Nanobody replacements against a GIY-YIG nuclease family protein

A loop tyrosine, with an aspartate next to it, is the landmark of this site on the GIY-YIG nuclease family protein from Fulvivirga sedimenti. Around it lie a strand, a second loop and a helical patch rich in lysine and arginine. The binder is a 123-residue nanobody. All structures here are model-generated, and the binding effects are predicted from them rather than measured.

Target sequence, possibly one domain of the protein: MTGFFHVYILKCYDGIYYVGRTNDLYRRIKKHNNGEVEYTQSRRPVRMIYYCSFENQFLAIQFEKYLKSGSGRAFMKRHLI

Starting nanobody: QVQLVETGGGLVQAGGSLRLSCVASGGTSSISGMGWFRQAPGKERDFVAGINWDDGETYYQDSVKGRFTISRDNAKNTVYLQMNSLKPEDTAVYYCKAVVRINGDIFEAKDVWGRGTLVTVSS

The two are predicted to dock like this:
């Protein structure tokens, strides 16, 4: 989606999760599975299981930070994964 | 603390089968996933198959789909790789990997590797 900023959750094969932000979901998931992202390189294959989209980049950044926090983890476990 | 021991490697003719086993011991309650990787001479270590410990979902490299099957025995903390219709291209050292969560965290883990078991497929 042009002009939107996405926050996404990947499920790695090994039971570990990754939270990221991008403006191009399709290209980003390919980059992860091609081994071009160091954090997930050893945890491939990965699957995108959730994303949400923001018109406001600041809000996308804040939501990514939230999901990586302790309270965000609890929210993720209950609702998103 | 987690230790992995692979067994079942050997020499087999093309078209044959082998079953690899990986036994995990030590602090195994923190394992979130296990998998098999392989490294052919002069190549990088490559993913073969994996199993998610939480939900049992299995994953396969495209080149092995339909020929290899990963499974587990939760009672013994053991993962198996059944390898059928073997090809010379499957020749490699096969490594078991366990992914161990750090303090139960869903984002942070360390990798534990076995010593590997050699599989040689002759033409």
């Amino acid at each position: 989606m042009t002009g939107f900023f996405h926050v996404y959750i990947l499920k790695c094969y090994d039971g570990i999760y990754y939270v990221g932000r991008t403006n191009d979901l399709y290209r980003r998931i390919k980059k992860h599975n091609n081994g071009e992202v160091e954090y997930t390189q050893s945890r491939r294959p990965v699957r995108m299981i959730y994303y949400c989209s923001f018109e406001n980049q600041f809000l996308a950044i804040q939501f990514e930070k939230y999901l990586k926090s302790g309270s965000g983890r609890a929210f993720m476990k209950r609702h998103l994964i | 603390q987690v230790q992995l021991v692979e067994t079942g490697g050997g020499l087999v003719q093309a078209g044959g089968s082998l079953r690899l086993s990986c036994v995990a011991s030590g602090g195994t309650s923190s394992i979130s996933g296990m998998g098999w990787f392989r490294q052919a001479p002069g190549k990088e270590r490559d993913f073969v198959a994996g199993i998610n410990w939480d939900d049992g979902e299995t994953y396969y490299q495209d080149s092995v789909k339909g020929r290899f099957t990963i499974s587990r025995d939760n009672a013994k903390n053991t993962v198996y790789l059944q390898m059928n219709s073997l090809k010379p291209e499957d020749t490699a050292v096969y490594y078991c990997k366990a992914v161990v969560r750090i303090n139960g965290d869903i984002f942070e883990a360390k990798d534990v590797w076995g010593r590997g078991t050699l599989v040689t497929v002759s033409s």

Numbering runs sequentially along each chain, without an antibody scheme. Each mutant is made from the best design so far, called the parent sequence, and is compared with it.

At the start, the binder's CDR1 hydrogen-bonds to the backbone of target D14. Framework F47 and CDR2 Y59 lie against target Y13 and P45, while the CDR2 acids D55 and E57 pair with target K11. CDR3 runs along the target strand at I16 and Y17 and reaches the helical residues K68, R73, M76 and K77.

1. For V99T with A109P, both in CDR3, predicted binding to the target is higher. Threonine keeps the valine's contact with target D14 and I16 and adds a hydrogen bond to D14. Proline stays against target I16 and rests on R43, in place of the alanine's backbone hydrogen bond to that residue. Elsewhere, binder N52 gains a hydrogen bond to the backbone of target Y13, although binder D111 comes close to the like-charged target D14. A hydroxyl suits an aspartate neighbour, and proline may stiffen the loop, but their contributions cannot be separated. Both replacements enter the parent sequence.

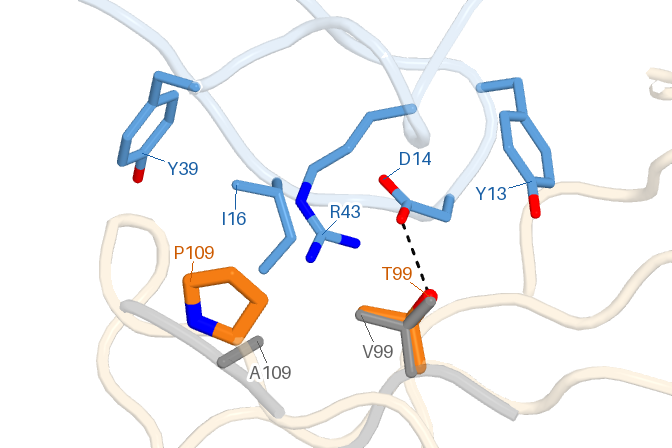
V99T and A109P with target Y13, D14, I16, Y39 and R43, showing old side chains in gray, new ones in orange and target residues in blue. Throughout, dashed lines are the polar contacts of just the one model drawn; the discussion ignores those that don't recur across predictions.

2. Relative to the parent sequence, Y59F in CDR2 makes the nanobody an equivalent binder in the prediction. Phenylalanine lies against target Y13 and P45 just as tyrosine does. The ring appears to supply the contact, with little help from the hydroxyl. The parent sequence keeps Y59.

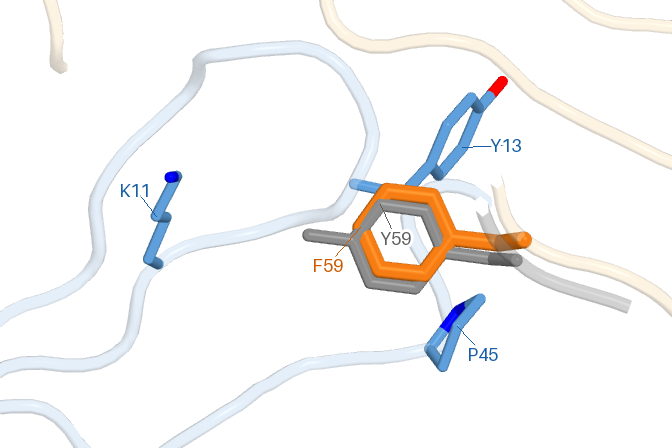
Y59F with target K11, Y13 and P45.

3. Swap in I51V, also in CDR2, and the nanobody is expected to bind much like the parent sequence. Both side chains only graze target Y13, so trimming a methyl group changes little at the interface. I51 stays.

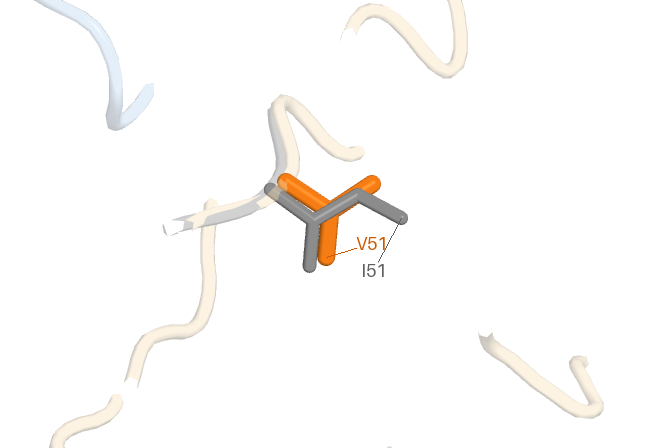
I51V, with no target residue close enough to be drawn.

4. For F107L in CDR3, computed binding is higher. The phenylalanine sits against target Y17, V19, R73 and M76. Leucine retains Y17, V19 and R73, touches K68 instead of M76, and preserves the backbone hydrogen bond to target Y39. Binder D105 now also leans on target R73, binder E108 forms a salt bridge with that arginine, and binder K97 adds a hydrogen bond to target S42. A smaller, branched hydrophobe may fit better between strand and helix and let its neighbours settle. F107L is carried forward.

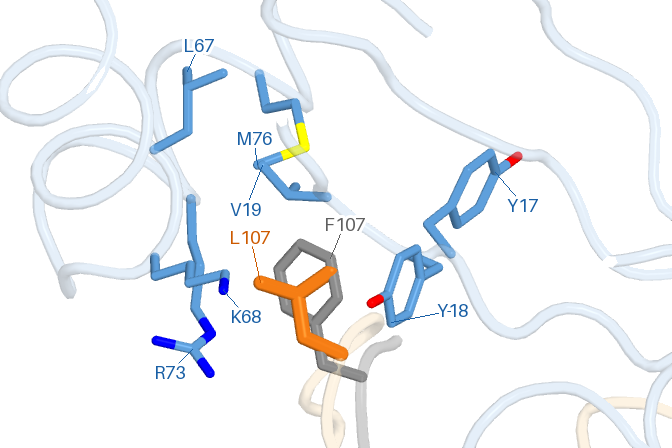
F107L with target Y17, Y18, V19, L67, K68, R73 and M76.

5. Relative to the parent sequence, G35M in CDR1 gives a poorer predicted binder. Glycine scarcely reaches target Y13, whereas methionine presses against both Y13 and D14. In exchange, binder F47 leaves target P45, binder E57 loses its salt bridge with target K11, and binder K97 loses its hydrogen bond to the target S42 backbone. The added bulk probably shifts the target loop out of its seat. G35 is retained.

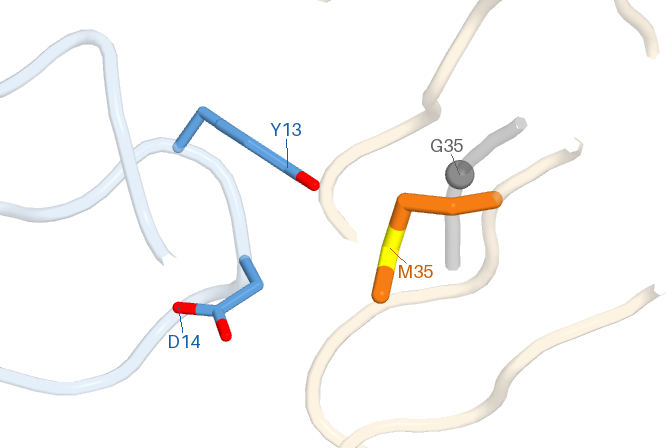
G35M with target Y13 and D14.

6. Swap in Y59E in CDR2 and D111A in CDR3, and the modelled nanobody ends up a far weaker binder. Glutamate still touches target Y13 and P45, but offers a charge where there was an aromatic face. Alanine has no lasting target contact: it escapes the repulsion from target D14 but gives up a salt bridge with R43 and a hydrogen bond to S42. Binder N52 also loses its bond to the target Y13 backbone, while binder L107 picks up target M76. Either replacement could account for the drop, and neither is kept.

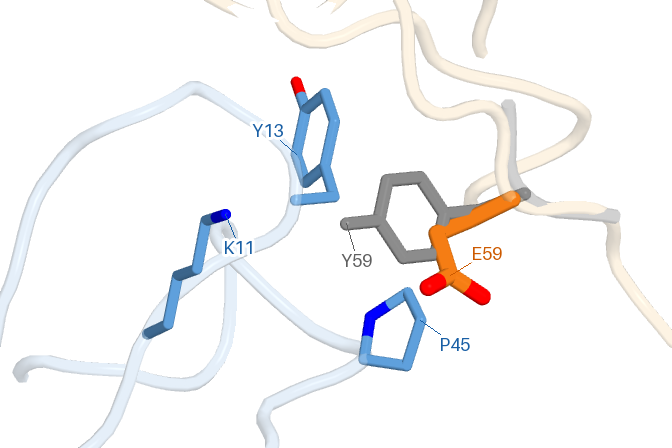
Y59E with target K11, Y13 and P45.

7. For N52Y in CDR2, predicted binding is much lower. Asparagine hydrogen-bonds to the backbone of target Y13. Tyrosine loses that bond and spreads against target K11, C12 and Y13. The broader contact seems a poor substitute for a compact amide matched to the loop's backbone. The parent sequence keeps N52.

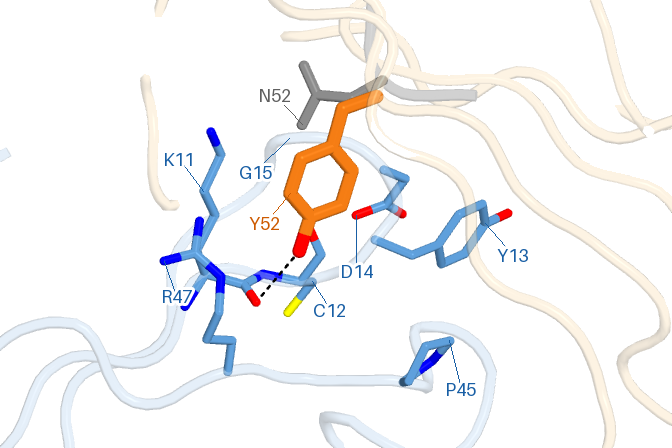
N52Y with target K11, C12, Y13, D14, G15, P45 and R47.

8. Against the parent sequence, G50R in CDR2 is computed to make a far poorer binder. Glycine only brushes target Y13. Arginine lies along it and hydrogen-bonds to the backbone of target S42 and R44. However, binder F47 loses both Y13 and P45 of the target, and the salt bridge from binder E57 to target K11 disappears. The long side chain likely takes room that the target's loops need in order to reach F47. G50 stays.

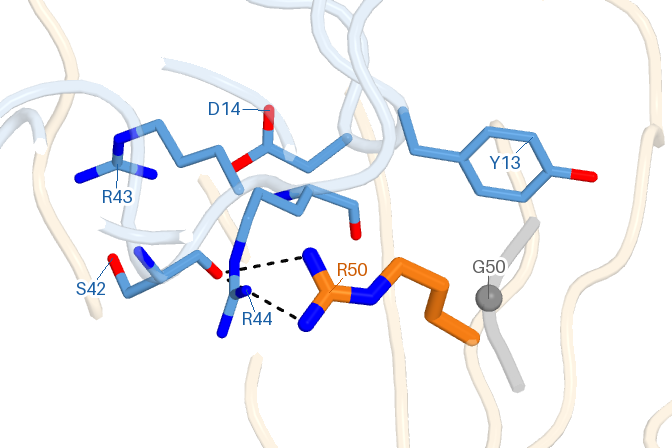
G50R with target Y13, D14, S42, R43 and R44.

9. Swap in I51D and N52R, neighbours in CDR2, and the nanobody is predicted to end up a weaker binder. Aspartate loses the isoleucine's faint contact with target Y13. Arginine trades the hydrogen bond to the Y13 backbone for one to the backbone of target C12, and touches target K11, Y13, D14 and G15. It also brings positive charge close to target K11 and R47, and binder E57 loses its salt bridge with K11. Repulsion is a plausible cause, but an acid at the formerly hydrophobic position 51 could also disturb the nanobody's fold. Both replacements are dropped.

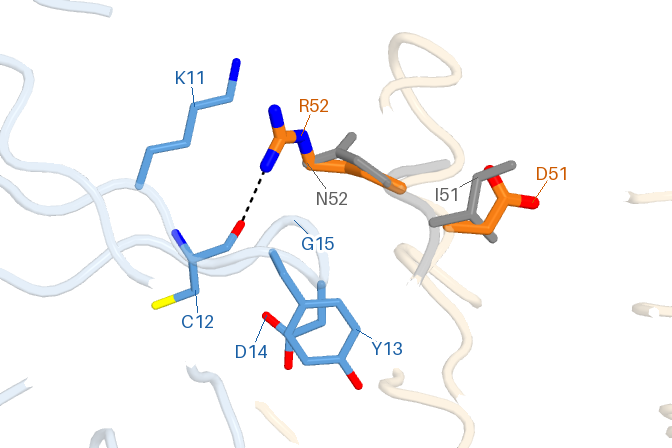
N52R and I51D with target K11, C12, Y13, D14 and G15.

10. For D105S in CDR3, modelled binding is about steady. Aspartate rests against target R73 and forms a salt bridge with it, whereas serine makes only glancing contact with target I16 and R73. Binder E108 loses its salt bridge with R73 too. These charge pairs apparently add little overall, perhaps because water competes for them. The parent sequence is unchanged.

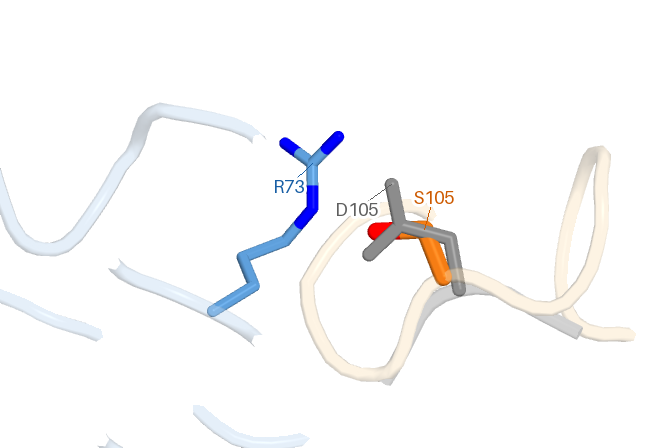
D105S with target R73.

11. Compared with the parent sequence, S32L in CDR1 yields a much poorer binder in the prediction. Serine hydrogen-bonds to the backbone of target D14 and fits against G15. Leucine has no hydroxyl to offer and only skims target D14 and I16. Binder R101 loses its hydrogen bond to the target G15 backbone and binder E57 loses target K11, although binder F37 gains contact with target S42. This tight turn of the target seems to need a small polar partner. S32 is retained.

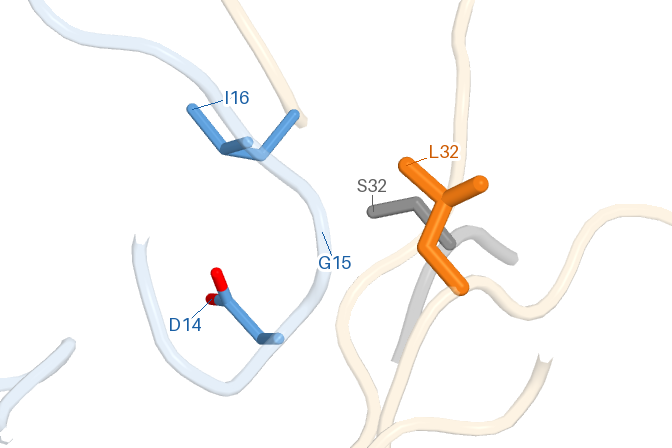
S32L with target D14, G15 and I16.

12. Swap in E108Y and D111H, both in CDR3, and the expected result is a far weaker binder. Tyrosine replaces the salt bridge to target R73 with marginal contacts to I16, K68 and R73. Histidine touches target R43, but lacks the aspartate's salt bridge to it and its hydrogen bond to target S42. The surroundings shift as well: binder I106 and P109 lose side-chain contact with target Y17 and R43 respectively, while binder S32 and R101 meet target I16. Since the E108 salt bridge disappears at little cost in mutant 10, suspicion falls on losing D111 or on the added bulk, though neither is tested alone. The pair is not carried forward.

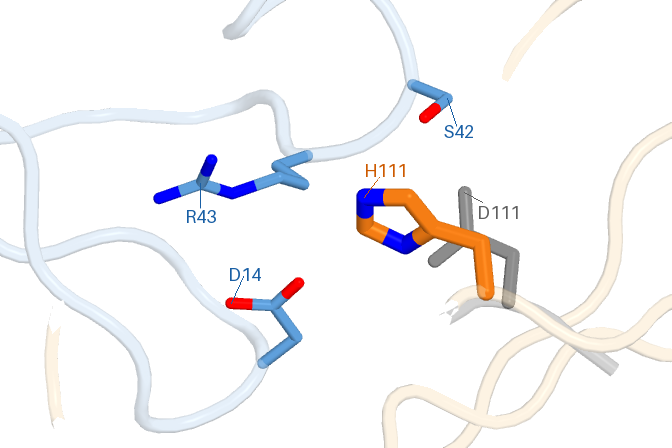
D111H with target D14, S42 and R43.

13. For G35I in CDR1, computed binding is much lower. Isoleucine makes firm contact with target Y13, which glycine hardly reaches. Binder K97 loses a hydrogen bond to target S42, and binder L107 gains target M76. These modest changes do not explain the size of the drop. Together with the methionine result, it suggests that there is little room for bulk beside Y13. G35 stays.

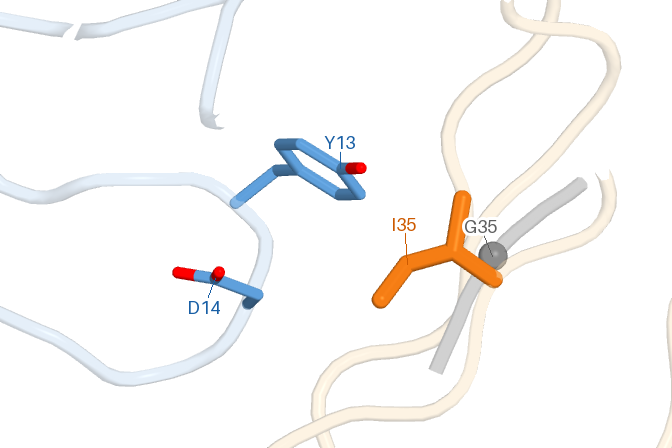
G35I with target Y13 and D14.

14. Relative to the parent sequence, D105N in CDR3 makes a better predicted binder. Asparagine stays against target R73 and exchanges the salt bridge for a hydrogen bond. Binder E108 again loses its salt bridge with R73. A neutral amide may be cheaper to strip of water than a carboxylate, while still holding the arginine in a way that the shorter serine does not. D105N joins the parent sequence.

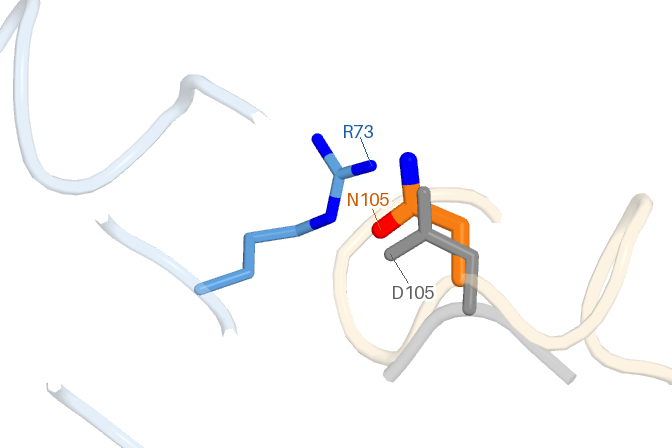
D105N with target R73.

15. Swap in G33H in CDR1 and the nanobody ends up, by prediction, a far weaker binder. Glycine makes a backbone-to-backbone hydrogen bond with target D14. Histidine sets its ring against target Y13 and D14, and that bond is lost, as are the contacts of binder F47 with target P45 and binder E57 with target K11. The ring probably holds the backbones apart. G33 is retained.

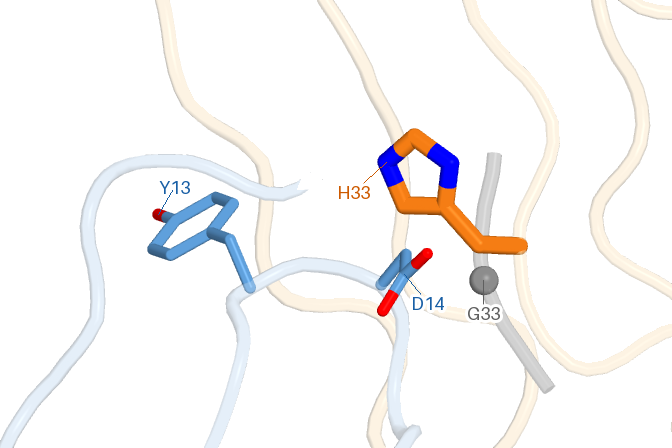
G33H with target Y13 and D14.

16. For N105R in CDR3, predicted binding is lower. Arginine still lies against target R73, but the asparagine's hydrogen bond gives way to a close approach of positive charges. Repulsion is the likely reason, consistent with the acidic and neutral residues all faring better here. The parent sequence keeps N105.

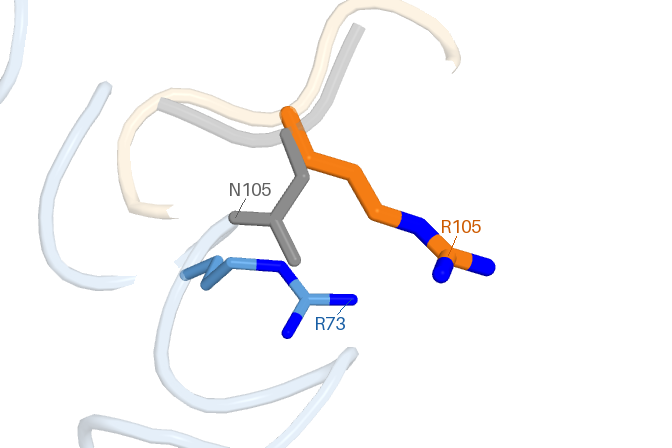
N105R with target R73.

The best design is mutant 14, which carries V99T, D105N, F107L and A109P, all in CDR3. It is predicted to bind far better than the starting nanobody, and its interface is modelled with confidence. In that model, binder K97 also forms a salt bridge with target D14, and binder L107 reaches target M76 as well as K68.

Final nanobody: QVQLVETGGGLVQAGGSLRLSCVASGGTSSISGMGWFRQAPGKERDFVAGINWDDGETYYQDSVKGRFTISRDNAKNTVYLQMNSLKPEDTAVYYCKATVRINGNILEPKDVWGRGTLVTVSS

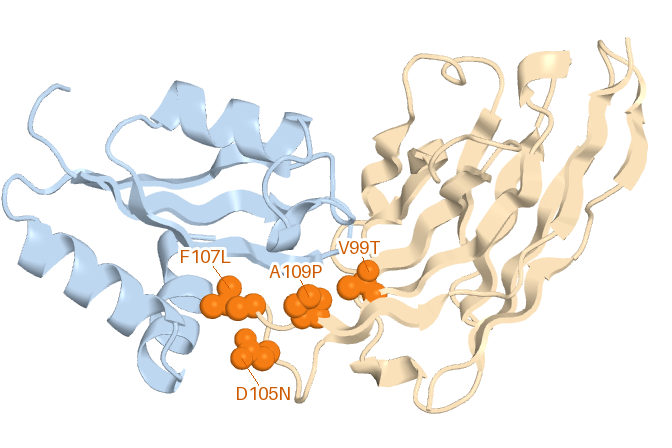
The whole final complex, with the target in pale blue, the binder in pale orange and the side chains that differ from the start as orange spheres.

Around target Y13, D14 and G15, the predictions favor a close fit built on backbone hydrogen bonds. That means a small polar S32, glycine at binder positions 33, 35 and 50, and the compact amide of N52. Binder F47 and an aromatic residue at 59, either tyrosine or phenylalanine, cover target Y13 and P45, and position 51 tolerates valine. The acids D55 and E57 face target K11, and the E57 salt bridge disappears in several of the mutants predicted to be weaker.

In CDR3, the predictions favor leucine at 107 for the hydrophobic patch at target Y17 and V19, beside the backbone pairing of binder I106 with Y17. They also favor a neutral amide at 105 against target R73. T99 and P109 are supported as a pair, around target D14, I16 and R43. D111 looks worth keeping for target S42 and R43, although it is only ever replaced alongside another residue. The models argue against positive charge facing target R73 and, less certainly, K11 and R47. Above all, they disfavor bulky side chains around the target's Y13 loop, even when these add contacts.